# Nanobody mutations against an Actinomycetes septum formation-related protein

The target is the septum formation-related domain-containing protein from Actinomycetes.

Target sequence: MSDGETNESAVVPCSEPHGYEVYHEFELADGEFPGSEAIQEEVLDKCVPEFGTFVGLAYEESSLDLTWYEPTQESWDSGNDRLVQCLVLDPAGDVEGSLEGAAR

Starting nanobody, numbered sequentially along the chain: QVQLAETGGGLVQPGGARTLSCAASESTLPPVSMGWYRQAPGKPRELVAEISFLKLKNYGDSLKGRFTISRDNAANTVNLQMNNLAPEDTALYYCNALQPEDGRLRDYWGQGTQVTVSS

Backbone model:
């Protein structure tokens, strides 16, 4: 059962069509699971500025969008998961190649 | 799997207002965006409004100024405020959510809620 539960969705090569791309990662502080509001604040603080650096256009001006992967209560407790992955995507559909420097 | 629950449809008089609400549940990740599409009988489904998690908004071409979308990220809820309604706004309104899954983006749809503007 656990062998079939991998995080392979985050490792699709950019040379193939993909729906999103990891452009930044950071870890949440150890301790109690912070909850969605606190994680959202970290995302605003850490993912949004890095979007502008990666894409070449500020998030608010871009036609691209972002989301993120975050720990669940279960992965936090049982897997010691602290990782937040910032994801960039094109809402129009899958892309080939990296969105780095796309400036759109 | 994400499930979308729509409320707020019904009969409204011309010139009136109505708020549609949609809540997303059963999601392990926040939807990238949520929004509303509509379909009148015999017409293609068209975008009404969509809003990203960080609250950037996009509206259908002819709907700006009358409709306003908003999103409560903590509740995974999106609301559509519709003002100055006209008979041409009569349609089945569908909630939509764009969700990251398995390296791809997937669209999820609600069952639709009918808005009927009486003539």
């Amino acid at each position: 059962m656990s062998d079939g539960e991998t995080n392979e969705s985050a490792v699709v090569p950019c040379s193939e069509p993909h729906g999103y791309e990891v452009y930044h990662e950071f870890e949440l502080a150890d301790g109690e699971f912070p909850g969605s509001e606190a994680i959202q604040e970290e995302v605003l603080d850490k993912c949004v500025p890095e979007f502008g650096t990666f894409v070449g256009l500020a998030y608010e001006e871009s036609s691209l969008d972002l989301t993120w992967y975050e720990p669940t209560q279960e992965s936090w407790d049982s897997g010691n998961d602290r990782l937040v992955q910032c994801l960039v995507l094109d809402p129009a559909g899958d892309v080939e190649g990296s969105l780095e420097g796309a400036a759109r | 799997q994400v499930q979308l629950a729509e409320t707020g449809g019904g009969l409204v008089q011309p010139g009136g207002a109505r708020t549609l609400s949609c809540a997303a549940s059963e999601s392990t990740l926040p939807p990238v965006s949520m929004g509303w599409y509509r379909q009148a009988p015999g017409k293609p489904r068209e975008l009404v409004a969509e809003i990203s998690f960080l609250k950037l908004k996009n509206y259908g071409d002819s709907l700006k100024g009358r409709f306003t979308i908003s999103r409560d990220n903590a509740a995974n809820t999106v609301n559509l405020q519709m003002n100055n309604l006209a008979p041409e706004d009569t349609a089945l309104y569908y909630c939509n959510a764009l969700q990251p899954e398995d390296g791809r983006l997937r669209d999820y749809w609600g069952q639709g809620t009918q808005v009927t503007v009486s003539s």

All structures and binding effects described here are predicted by computation, not measured.

1. What does Leu56Lys, in the nanobody's CDR2 loop, do to the complex? Result: It is predicted to stabilize it, and the mutant becomes the reference, the design on which the next round builds. Leu56 only rests against target Tyr59. Lysine keeps that contact and adds hydrogen bonds to the target backbone at Tyr59, Ser62 and Leu64. Its long carbon chain probably stands in for leucine while its amino group reaches backbone carbonyls.

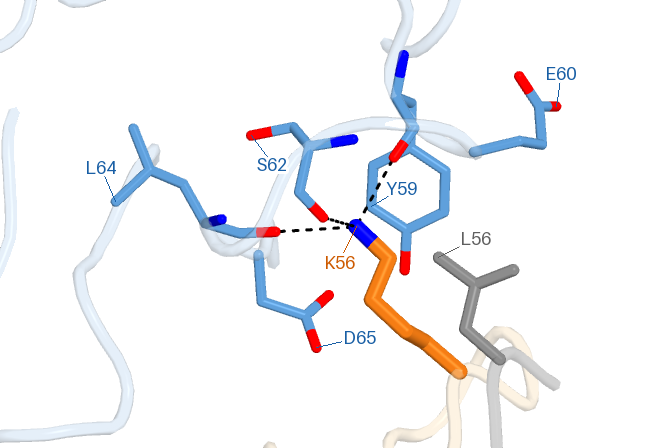
Leu56Lys, with the old side chain gray, the new one orange, and target Tyr59, Glu60, Ser62, Leu64 and Asp65 blue. In every panel, a dashed line is a polar contact in that particular model; only those that persist from model to model count as bonds in the text.

2. How does Ser52Asn/Gly103Leu/Arg104Tyr, spanning CDR2 and CDR3, fare? Result: It ranks lower, and the reference stands. Asn52 keeps serine's hydrogen bonds to target Tyr59 and Asp65. Leu103 loses the backbone pairing with target Gly19, while Tyr104 trades a salt bridge with target Asp94 for contacts with Pro17 and Tyr69. The nanobody also shifts on the target. Losing the two polar anchors may explain the decline, but no single mutation can be blamed.

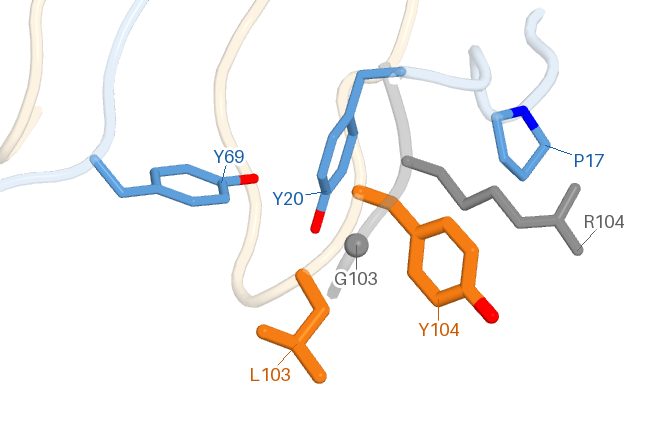
Arg104Tyr and Gly103Leu near target Pro17, Tyr20 and Tyr69, with the old binder overlaid on the new pose.

3. Does Arg106Val, which removes a positive charge from CDR3, matter? Result: The ranking is about the same, so arginine stays. Neither side chain makes a lasting contact with the target, which probably explains the indifference to size and charge.

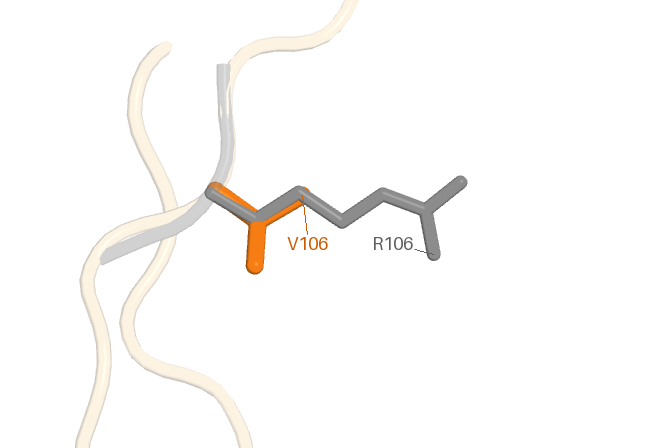
Arg106Val, with no target residue close enough to draw.

4. What follows from Leu105Tyr in CDR3? Result: The mutant is predicted to bind worse and is set aside. Leu105 lies against target Gly19 and Leu89. Tyrosine touches target His18, Tyr20, Thr67 and Leu89, but the nanobody moves, breaking the backbone bond between its Gly103 and target Gly19. Making room for the ring seems to cost more than the new contacts repay.

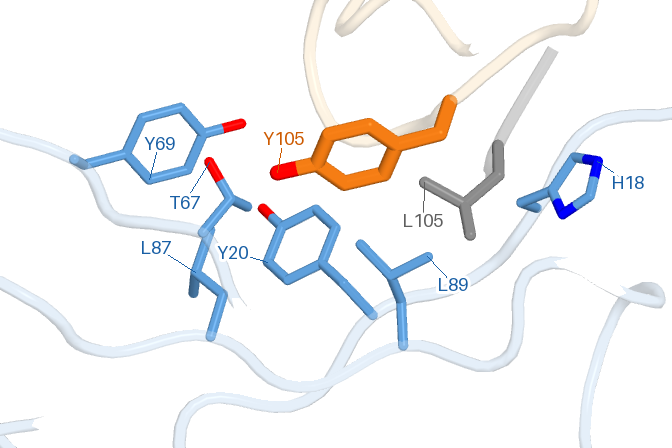
Leu105Tyr near target His18, Tyr20, Thr67 and Leu89, with the old binder overlaid on the new pose.

5. How does CDR2 respond to Ser52Tyr? Result: The design ranks lower, and serine is retained. Ser52 hydrogen-bonds to target Tyr59 and Asp65. The mutant cannot be placed reliably on the target, so its contacts are unknown. A bulky, rigid ring may not fit here, though that is only a guess.

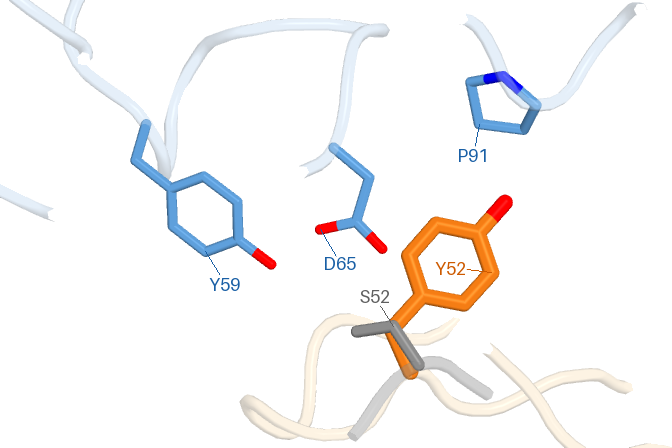
Ser52Tyr with target Tyr59, Asp65 and Pro91.

6. What is the effect of Asp107His, near the end of CDR3? Result: The design is predicted to bind better and becomes the reference. Neither residue holds a steady contact with the target in this round. Elsewhere, binder Pro30 regains a contact with target Trp68 that disappeared in round 1, but the contacts offer no clear explanation for the gain.

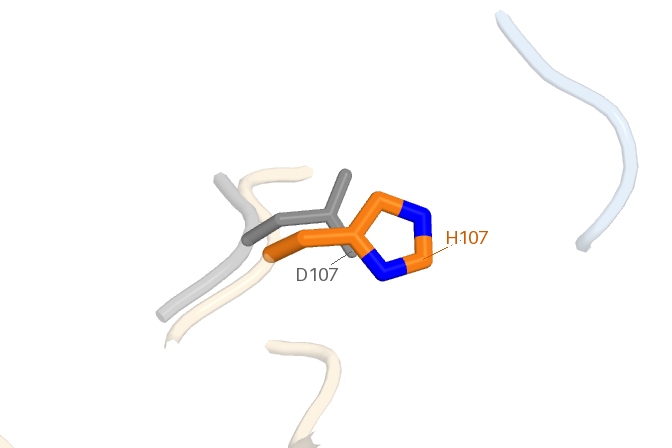
Asp107His, with no target residue near enough to show.

7. Does Glu101Asn in CDR3 alter the prediction? Result: There is little change, and the reference keeps glutamate. Glu101 only grazes target Tyr20 and Tyr69, and the shorter, neutral asparagine grazes Tyr20 alone. The position appears to contribute little to the interface.

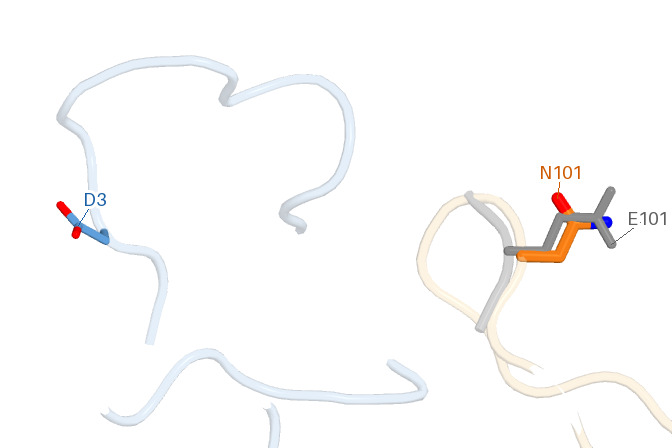
Glu101Asn with target Asp3.

8. What happens when Leu105Asn puts a polar amide in CDR3? Result: It is predicted to destabilize the complex, so this reference keeps leucine. Asparagine preserves the packing against target Gly19 and Leu89 and adds hydrogen bonds to the backbone of Gly19 and Asp90. Binder His107 also bonds to target Pro91. In CDR1, however, Leu29 loses target Tyr69 and Glu70, and Pro30 loses target Trp68. These distant losses may outweigh the local gains.

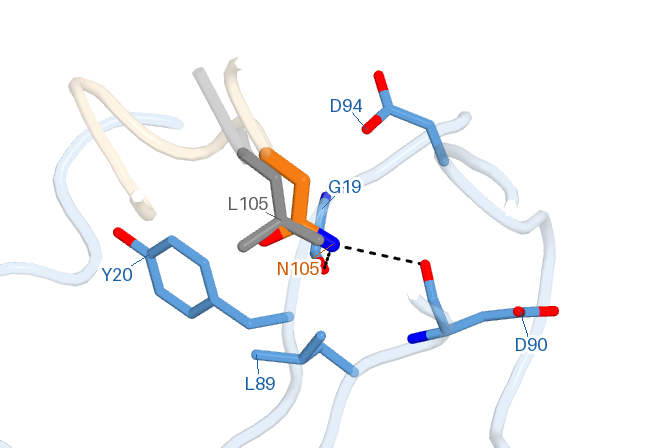
Leu105Asn with target Gly19, Tyr20, Leu89, Asp90 and Asp94.

9. How does Phe53Val/Pro100Ile/Gly103Asp, across CDR2 and CDR3, compare? Result: It ranks higher, and all three mutations enter the reference. The smaller Val53 keeps target Trp68 but gives up Gln40, while neighboring binder Leu54 picks up both. Ile100 retains proline's contact with target Tyr20, though not with Tyr69. Asp103 preserves the backbone pairing with target Gly19 and both packs against and hydrogen-bonds to Tyr20. A closer fit in either loop could be responsible, as the mutations are not tested separately.

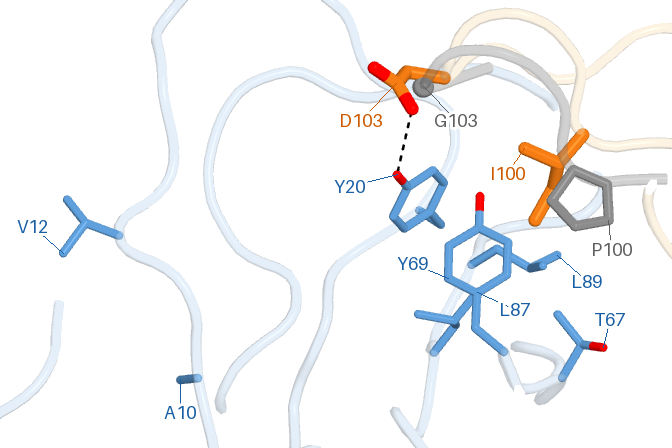
Pro100Ile and Gly103Asp with target residues including Tyr20, Thr67, Tyr69 and Leu89.

10. What does Leu105Asn do in this new background? Result: It is now predicted to stabilize the complex and is carried forward. Asparagine keeps leucine's contacts with target Gly19, Leu89, Gly93 and Asp94, and again bonds to the backbone of Gly19 and Asp90. Nearby, binder Leu98 gains target Leu89, Ile100 gains target Tyr69, and Asp102 replaces Asp103 in bonding to target Tyr20. Binder Lys56 loses its bond to target Leu64, but CDR1 loses nothing this time. The amide's hydrogen bonds apparently pay off only when the surrounding loops can accommodate them.

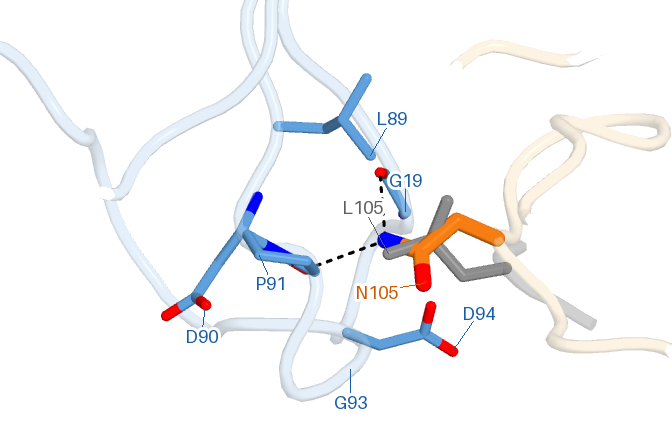
Leu105Asn with target Gly19, Leu89, Asp90, Pro91, Gly93 and Asp94.

11. What comes of removing a CDR3 side chain with Asp102Gly? Result: Predicted binding is essentially unchanged, and aspartate stays. Residue 102 hydrogen-bonds to target Tyr20 through its own backbone. Glycine does the same, which suggests that the side chain is dispensable.

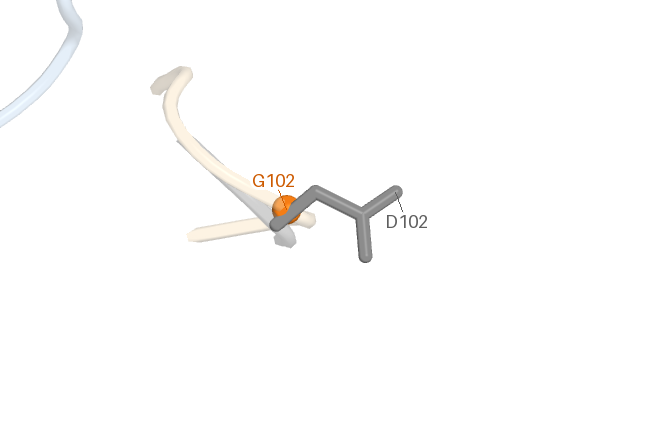
Asp102Gly, with no target residue within drawing range.

12. How does the hydrophobic CDR2 mutation Ser52Leu fare? Result: It ranks about level with the reference and is not adopted. Serine's hydrogen bond to target Tyr59 gives way to packing against Asp65, and binder Leu98 and Asn105 lose touch with target Leu89. The hydrogen bond thus seems optional, and leucine may fit where the larger tyrosine does not.

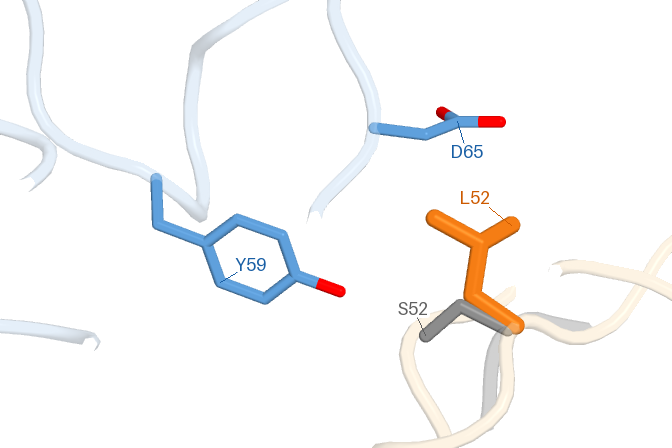
Ser52Leu with target Tyr59 and Asp65.

13. Does adding an aromatic ring to CDR3 with Gln99Tyr make a difference? Result: The ranking hardly moves, so glutamine remains. Neither residue engages the target consistently. Neighboring binder Ile100 loses its contact with target Tyr69, with no evident penalty.

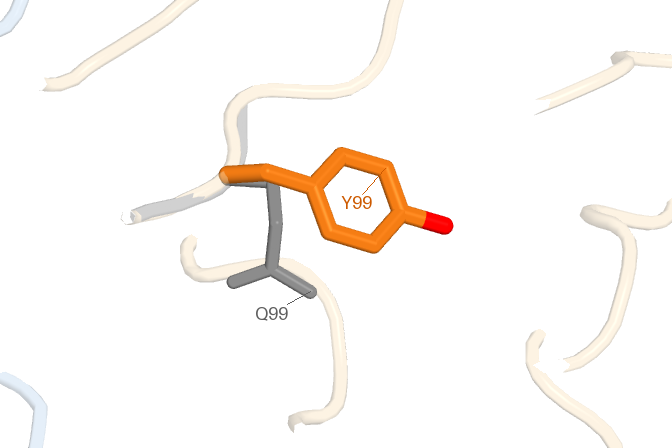
Gln99Tyr, with no target residue close enough to appear.

14. What does Asn105Phe do in CDR3? Result: The mutant is predicted to bind far worse, and asparagine stays. Phenylalanine cannot make the amide's bonds to target Gly19 and Asp90. It instead lies against target Tyr20, Thr67, Leu87 and Leu89, with its backbone bonded to His18. The nanobody shifts, separating its Leu29 from target Tyr69 and its Val32 from target Asp65 and Leu89. As with tyrosine in round 4, a ring here appears to pull the wider interface out of position.

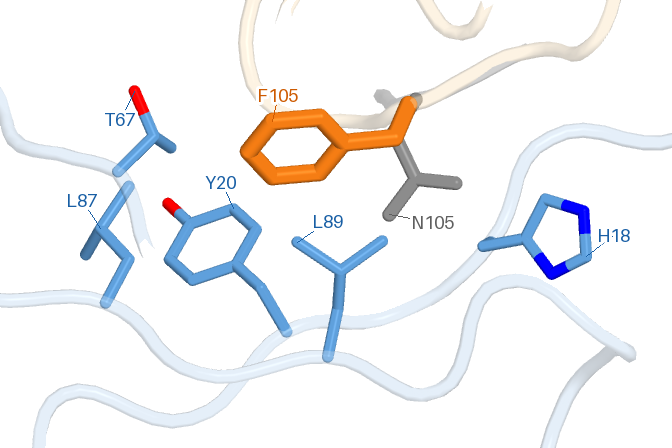
Asn105Phe near target His18, Tyr20, Thr67, Leu87 and Leu89, with the old binder overlaid on the new pose.

15. What is the effect of Leu98Pro, near the start of CDR3? Result: It is predicted to destabilize the complex greatly and is discarded. Leu98 sits against target Leu89 and Pro91, whereas proline only brushes Pro91. CDR1 contacts also change: Pro30 and Pro31 engage target Thr67, while Leu29 loses target Tyr69 and Val32 loses target Asp65 and Thr67. Both the lost hydrophobic packing and proline's restricted backbone may contribute.

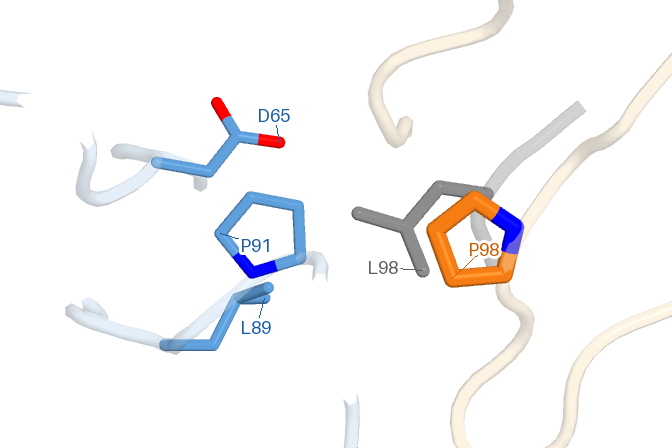
Leu98Pro with target Asp65, Leu89 and Pro91.

16. What happens when His107Asp restores the starting residue in CDR3? Result: The two designs rank about equally, and the reference keeps histidine. His107 now hydrogen-bonds to the backbone of target Pro91, which aspartate scarcely reaches. That bond seems to add little, and the advantage seen in round 6 may depend on the background.

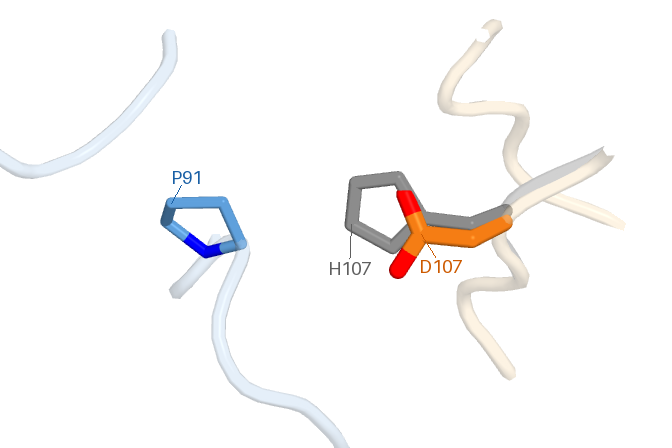
His107Asp with target Pro91.

The best design overall is the reference from round 10, carrying Phe53Val/Leu56Lys/Pro100Ile/Gly103Asp/Leu105Asn/Asp107His. It ranks far higher than the starting nanobody, and its interface is predicted with confidence.

Final sequence: QVQLAETGGGLVQPGGARTLSCAASESTLPPVSMGWYRQAPGKPRELVAEISVLKKKNYGDSLKGRFTISRDNAANTVNLQMNNLAPEDTALYYCNALQIEDDRNRHYWGQGTQVTVSS

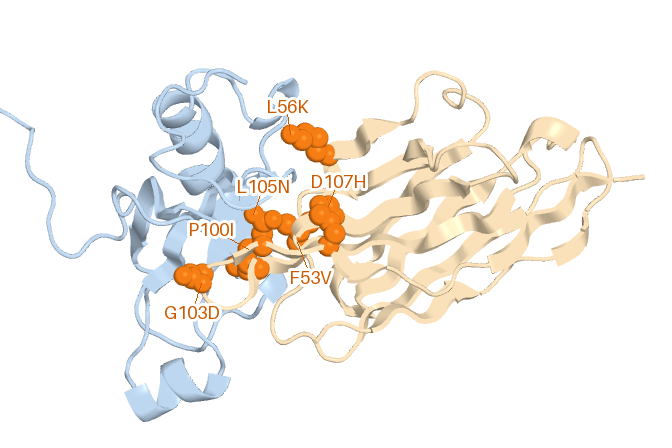
The final complex, with the target pale blue, the binder pale orange and side chains that differ from the start as orange spheres.

In CDR2, the predictions favor lysine at binder position 56, long enough to lie along target Tyr59 and bond to the nearby backbone. Hydrophobic Val53 and Leu54 cover target Trp68, although Val53, Ile100 and Asp103 are supported only as a set. In CDR1, Leu29 and Val32 rest on the target strand from Asp65 to Tyr69, and several lower-ranking designs loosen that contact.

In CDR3, the favored arrangement places hydrophobic Leu98 against target Leu89 and Pro91, and Ile100 against target Tyr20, Thr67 and Tyr69. It keeps residue 103 paired with the backbone of target Gly19, and Arg104 in a salt bridge with target Asp94. Position 105 suits a modestly sized side chain, with asparagine preferred for its bonds to the target backbone once the round 9 mutations are present. The mutations tried at binder positions 99, 101, 102 and 106 make little difference. The predictions argue against aromatic rings at 105, tyrosine at 52, proline at 98, and new contacts that come at the price of shifting the whole nanobody.